Biochemist: The target is a bacterial SCP orthologue domain-containing protein from Actinomycetes.

Its sequence is: MTESSLDNARAALERVRSYAEHPDTTPKPERKLLKEAVKLSVGEIGVRAPGHSVELRVPPYAAVQCIEGPRHTRGTPPNVVEMSPLVWLRCALGLQTFADGLATGEISASGNRAAEVGMHLPI

The starting minibinder is: MFEEIEKLSVDQRLEALIQMSPFLNKEEEDELMKDIIGFGNEDDEEVIKKKLIKKLRELISEDERYREFFKKFAEEQ

Predicted complex (target, then binder):
């Protein structure tokens, strides 16, 4: 049941919203809360856009293969998206756009299709 | 140097590893990323601490670039 997994992801995101909104003035949540929010919300990308064409990485908590299409071919650049947990949480909550994170360098994206992850945000 | 690792929190040790990954080739980076995510998902804090210090010591011992990077990282914490 994907709706209950989405509800769980959104609930975990809400528990860390004040940190995502005001990271400079809000104490960083305990690792368990950050881990849960990141893992559940990253997992929703894999549910919404299943596939093996893009790897979304949010170290140290989660990575998922997503987006339909051919698997990475040896000899070509892989499609990898990487960002910090804070940047991910802000995108997942709709506080920051994926395009904005790419422009500032907060989101690292390689390969021709990596930016397609942004089409599935916010969570 | 190794004693300085023991003073770092779990979060600081994880961050150090994350910042070391760009020094690796693609295959090594992918393997380190798998390790980092495994460590980040470990629930037992004493187990995490031991695994992180072991991994940091391995990397620092293998390459002067990691040793130099870690010195700066630890000083800034």
């Amino acid at each position: 049941m994907t709706e209950s997994s989405l509800d769980n992801a959104r609930a975990a995101l809400e528990r860390v919203r004040s940190y995502a909104e005001h990271p400079d003035t809000t104490p960083k949540p305990e690792r368990k809360l950050l881990k849960e929010a990141v893992k559940l919300s990253v997992g929703e990308i894999g549910v919404r856009a299943p596939g093996h064409s893009v790897e979304l990485r949010v170290p140290p908590y989660a990575a998922v293969q997503c987006i339909e299409g051919p698997r990475h071919t040896r000899g070509t650049p892989p499609n990898v998206v990487e960002m910090s947990p804070l940047v991910w949480l802000r995108c997942a909550l709709g506080l920051q756009t994926f395009a904005d994170g790419l422009a500032t360098g907060e989101i690292s994206a390689s390969g021709n299709r990596a930016a397609e992850v942004g089409m599935h945000l916010p969570i | 140097m190794f004693e300085e690792i023991e003073k770092l929190s779990v979060d600081q040790r994880l961050e150090a590893l994350i910042q070391m990954s760009p020094f690796l080739n693609k295959e090594e980076e992918d393997e380190l990323m798998k390790d980092i995510i495994g460590f980040g998902n470990e629930d037992d804090e004493e187990v995490i601490k031991k695994k992180l210090i072991k991994k940091l010591r391995e990397l620092i011992s293998e390459d002067e670039r990691y040793r130099e990077f870690f010195k700066k990282f630890a000083e800034e914490q």

Structural biologist: All structures and outcomes here are model predictions, plausible but not verified by measurement.

Biochemist: The first trial changes the binder's P22K. What happens?

Structural biologist: Predicted affinity rises. P22, in helix 2, has no stable contact, whereas lysine forms a salt bridge with the target's E82, despite lying near its positive R57. The binder's E29 also pairs with that arginine, so better charge pairing may explain the gain. This design becomes the reference, our running best.

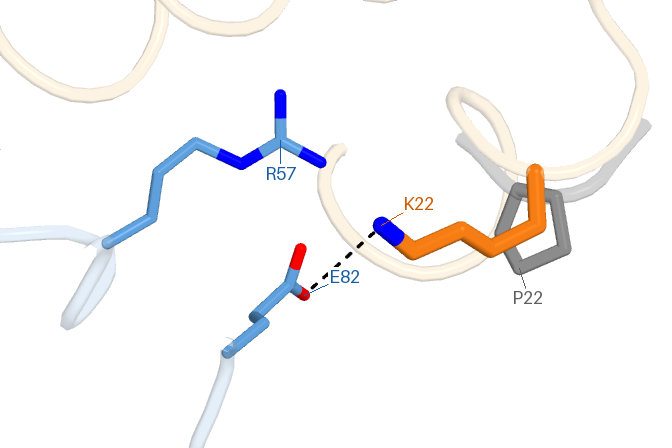
P22K near target R57 and E82, with the old side chain gray, the new one orange and target residues blue. The close-ups each come from a single predicted structure, whose polar contacts are dashed; only those that persist from model to model count as bonds in the text.

Biochemist: What about M33S with G40M, both in helix 3?

Structural biologist: The predicted effect is strongly negative, and the model cannot place the binder reliably. M33 normally rests against the target's R57 and P59, while G40 grazes its R31, K35, P60 and Y61. Serine may leave a gap, or methionine may crowd a close approach. We keep neither.

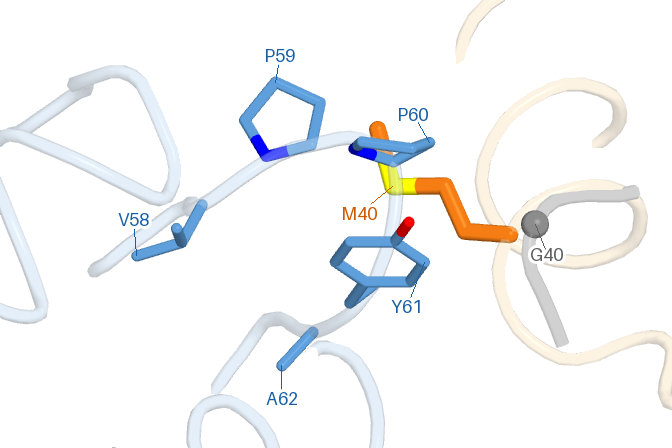
G40M, overlaid on the earlier pose, with target P59, P60 and Y61.

Biochemist: And V10I with E29H?

Structural biologist: The prediction is essentially unchanged, so the reference stays. Either residue at position 10 only brushes the target's R31. Histidine gives up E29's salt bridge to target R57, but replaces a like-charge encounter with target E82 with a hydrogen bond. The binder's K22 loses its bridge too. These shifts may cancel.

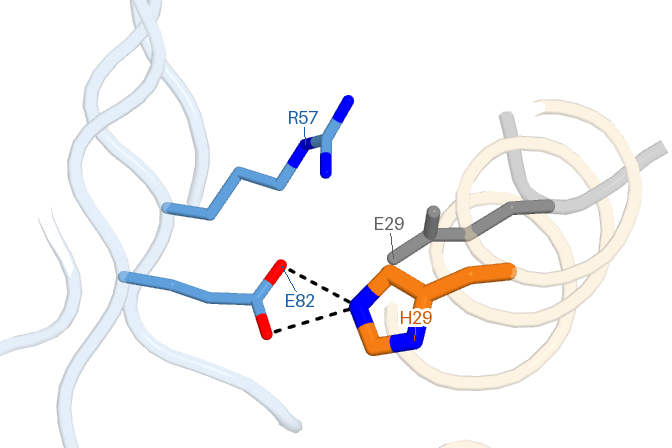
E29H with target R57 and E82.

Biochemist: How does I36M fare?

Structural biologist: By the model, it is much less likely to bind, and we drop it. I36, in helix 3, sits against the target's P60, while methionine only skims P59 and P60. Both side chains are hydrophobic, so shape probably matters: compact, branched isoleucine seems to fit the proline ring better than a flexible chain.

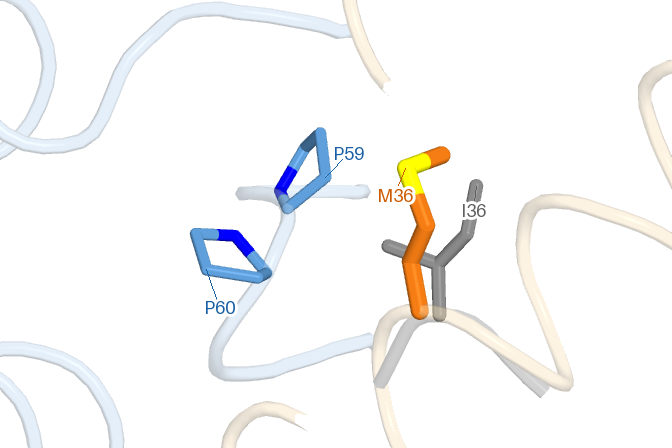
I36M beside target P59 and P60.

Biochemist: Next come L14F and I48L.

Structural biologist: The pair is computed to be favorable and joins the reference. Phenylalanine keeps leucine's contact with the target's P60, and aromatic rings often stack well on proline. In helix 4, L48 leans on the target's R31, which I48 does not steadily reach. Either change could be responsible.

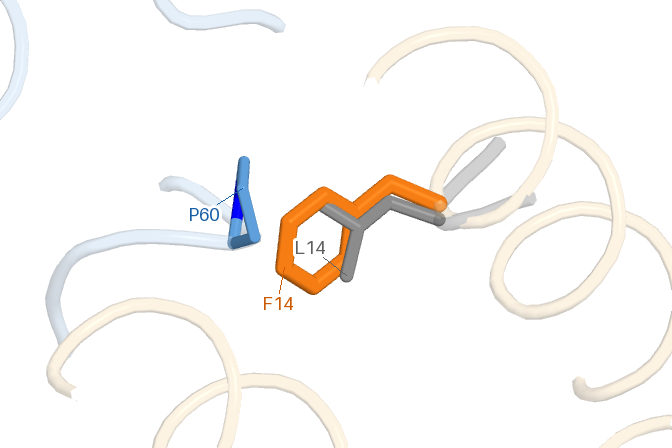
L14F next to target P60.

Biochemist: What do E29P, M33A, N41S and D43E do together?

Structural biologist: Predicted affinity falls sharply, with no dependable placement, and the reference stands. Proline cannot make E29's salt bridge and may distort helix 3. Alanine removes most of M33's nonpolar surface. Serine may be too short for N41's hydrogen bonds to target K39 and the backbone of target Y61, and glutamate lengthens D43, which pairs with target K35. The causes cannot be separated.

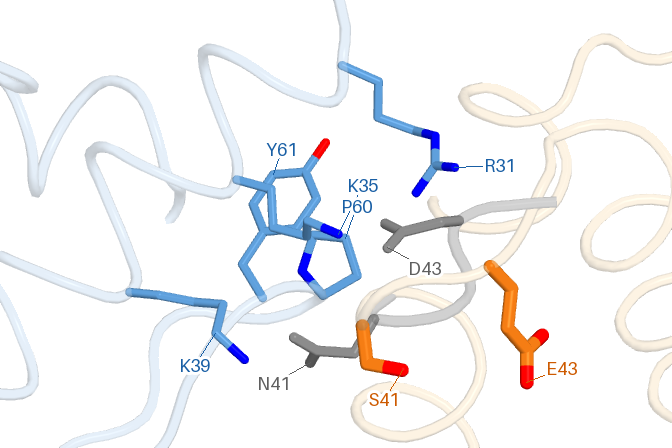
N41S and D43E, overlaid on the earlier pose, with target K35, K39 and Y61.

Biochemist: And K22Y, N41Q, E45L and L48W?

Structural biologist: This set is computed to be very unfavorable and is discarded. Its binding position is uncertain, so I can only reason from the old contacts. Tyrosine and leucine remove the charges that pair K22 with target E82 and E45 with target R31. Tryptophan adds bulk where L48 meets that arginine, while glutamine keeps N41's amide chemistry.

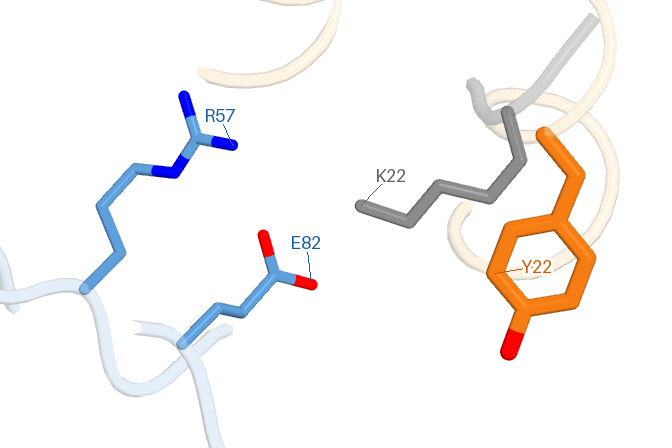
K22Y, overlaid on the earlier pose, with target R57 and E82.

Biochemist: What follows from N41E with E42Y?

Structural biologist: The predicted effect is negative, so neither carries forward. E41 forms a salt bridge with the target's K39 and a backbone hydrogen bond with its K35, but loses the bond to its Y61 backbone. Glutamate cannot donate a hydrogen bond as an amide can, which may matter. The binder's backbone bonds from positions 40 and 42 to target R31 also disappear.

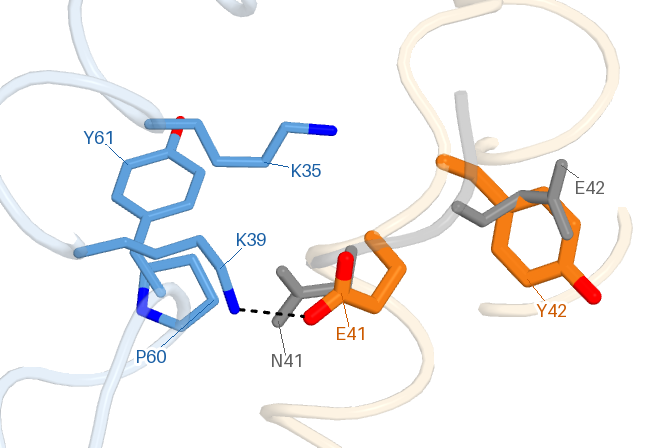
N41E and E42Y with target K35, K39 and Y61.

Biochemist: Then K22W, F39W, E42L and E45D?

Structural biologist: The model makes this design less likely to bind, and we set it aside. W22 only grazes target E82, where lysine makes a salt bridge, and W39 loses phenylalanine's faint contact with target R31. L42 keeps its backbone bond to that arginine, and D45 keeps its salt bridge. The lost lysine is a suspect, though the trial does not isolate it.

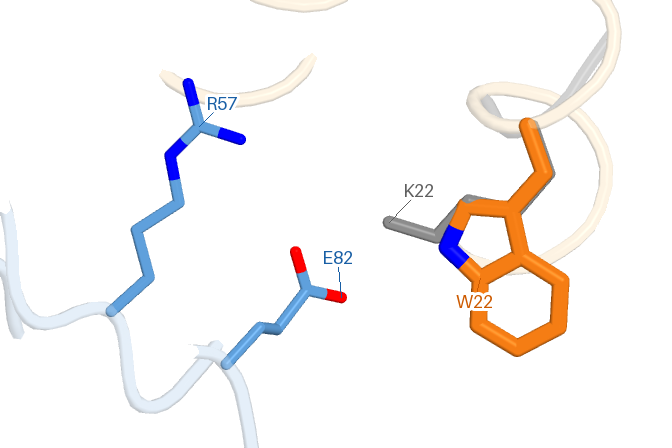
K22W with target R57 and E82.

Biochemist: How about F14A with G40R?

Structural biologist: Predicted affinity falls steeply, and no trustworthy complex emerges. Alanine removes the ring that covers target P60. Arginine introduces bulk and positive charge where G40's backbone bonds to the target's R31, itself positive. Either could be damaging, and the reference stays.

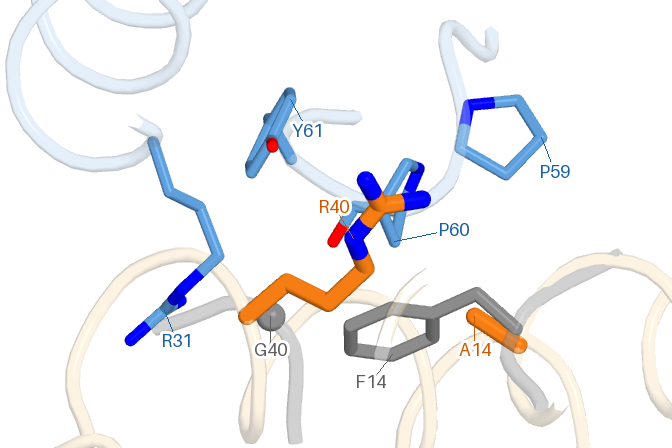
G40R and F14A, overlaid on the earlier pose, with target R31, P60 and Y61.

Biochemist: Now F14L, K26P, E29A and the binder's own R57K.

Structural biologist: The predicted effect is neutral, and none is adopted. L14 still meets target P60, and P26 touches target P78 as lysine does. Binder position 57 has no stable contact either way. A29 loses the salt bridge to target R57, and K22 loses its bridge to target E82, but nearby like-charge encounters vanish too. Those bridges appear dispensable in this combination.

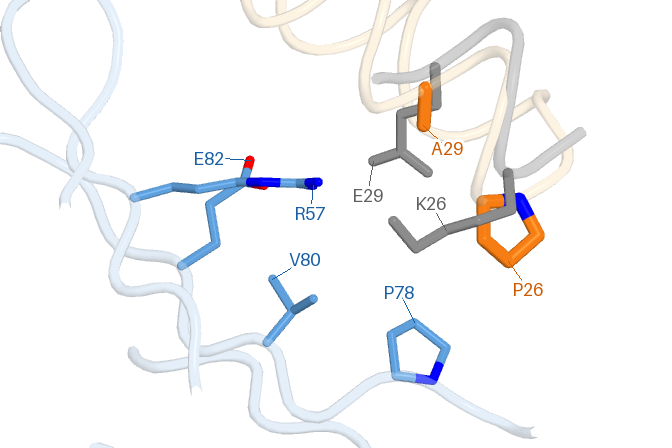
K26P and E29A with target R57, P78 and E82.

Biochemist: What does N41Q do alone?

Structural biologist: Predicted affinity holds steady, so the reference does too. The longer amide preserves the hydrogen bonds to target K39 and the Y61 backbone. A backbone bond to target K35 appears, while the binder's G40 loses its bond to target R31. Glutamine alone therefore seems unlikely to explain the loss in the set with K22Y.

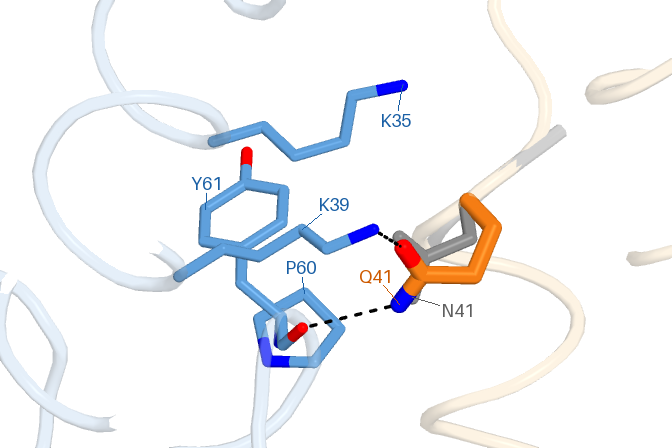
N41Q with target K35, K39 and Y61.

Biochemist: And E46K?

Structural biologist: It is computed to make no real difference and is not kept. Neither side chain at this helix 4 position holds a contact with the target, which probably explains why reversing the charge is tolerated.

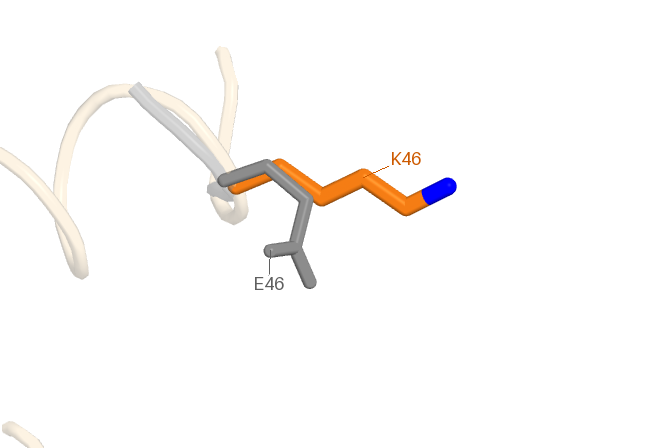
E46K, with no target residue close enough to draw.

Biochemist: What about E29D with F39L?

Structural biologist: By the model, binding is about as likely as before, and the reference stays. The shorter D29 loses the bridge to target R57, L39 no longer brushes target R31, and K22 parts from target E82. Possibly in compensation, the binder's V10 and D11 engage target R31, and its E28 hydrogen-bonds to target H72.

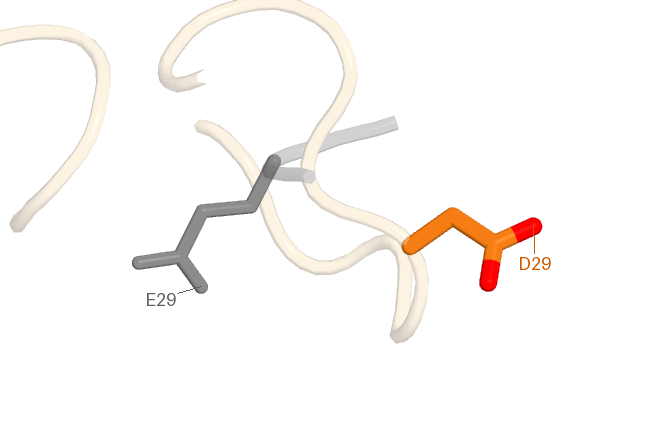
E29D, with the old binder overlaid on the new pose and no target residue close enough to draw.

Biochemist: How do I18H and M33K turn out?

Structural biologist: They are computed to be highly unfavorable, and we drop both. I18 and M33 each cover the target's P59, and neither replacement does. H18 just reaches target E82, and K33 forms a salt bridge with it, while the bridges from the binder's K22 and E29 are lost. A new charge pair seems a poor substitute for hydrophobic contact here.

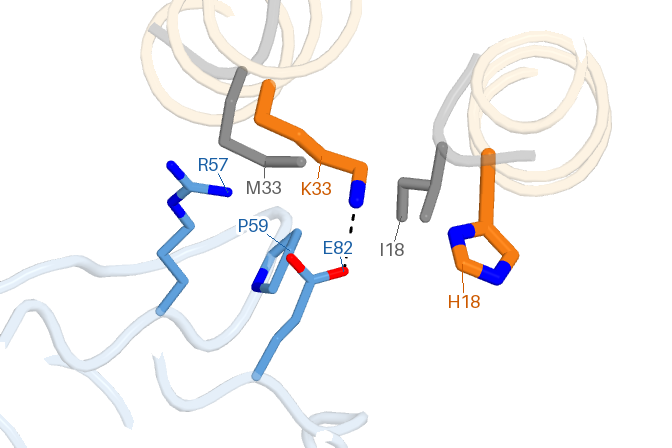
M33K and I18H with target R57, P59 and E82.

Biochemist: And A16G, D30Q, N41Q and D43T?

Structural biologist: The predicted effect is positive, and all four enter the reference. Position 16 has no stable contact before or after. Q30 gives up aspartate's bridge to target R57 but also escapes repulsion from target E55. Q41 retains the amide's hydrogen bonds. In the loop, T43 trades a salt bridge with target K35 for close contact with both K32 and K35. The binder's V10 and D11 engage target R31 as G40 and E42 let go. Since N41Q alone is neutral, the gain probably needs at least one of the other changes.

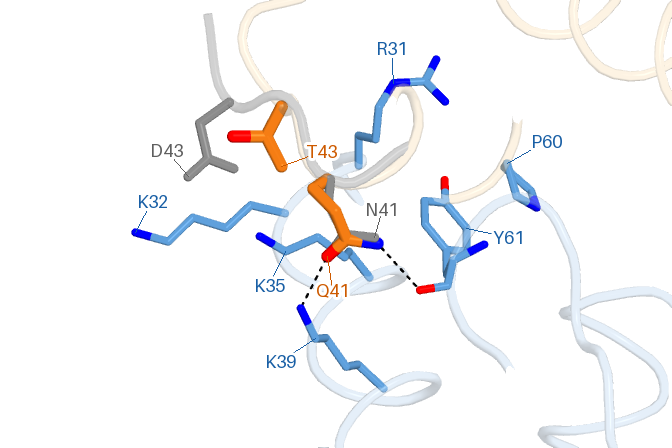
N41Q and D43T with target K32, K35, K39 and Y61.

Biochemist: Which design is best overall?

Structural biologist: That last one, carrying L14F, A16G, P22K, D30Q, N41Q, D43T and I48L. Its predicted binding is far better than the start's, and the model is confident in its interface.

Its sequence is: MFEEIEKLSVDQRFEGLIQMSKFLNKEEEQELMKDIIGFGQETDEEVLKKKLIKKLRELISEDERYREFFKKFAEEQ

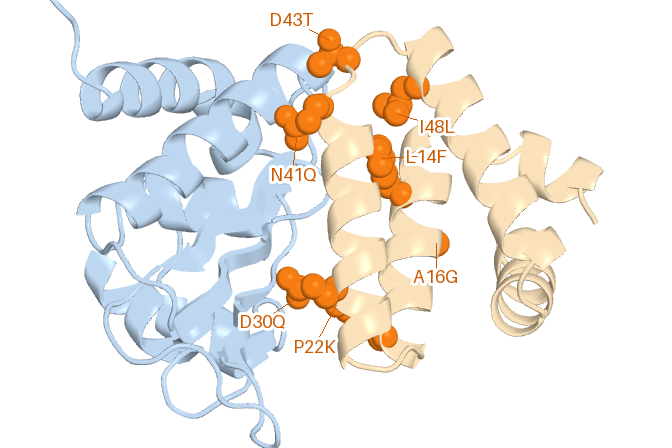
The final complex, with the target pale blue, the binder pale orange and side chains changed from the start as orange spheres.

Biochemist: So what does this target want from a binder?

Structural biologist: The predictions favor hydrophobic cover for the target's P59 and P60, supplied by the binder's F14, I18, M33 and I36, with I37 against target A62 and A63. Position 41 suits an amide that can bond to target K39 and the Y61 backbone. The target's basic K28 and R31 are met by the binder's acidic D11 and E45 and nonpolar V10 and L48, while T43 lies against target K32 and K35. Lysine is favored over proline at binder position 22, although its salt bridge is not always needed, and position 29 accepts several side chains.

The clearest thing to avoid is methionine at position 36. The predictions also argue against shrinking or charging M33, enlarging G40, and putting alanine at 14, histidine at 18 or an aromatic at 22, though that evidence comes only from combined changes.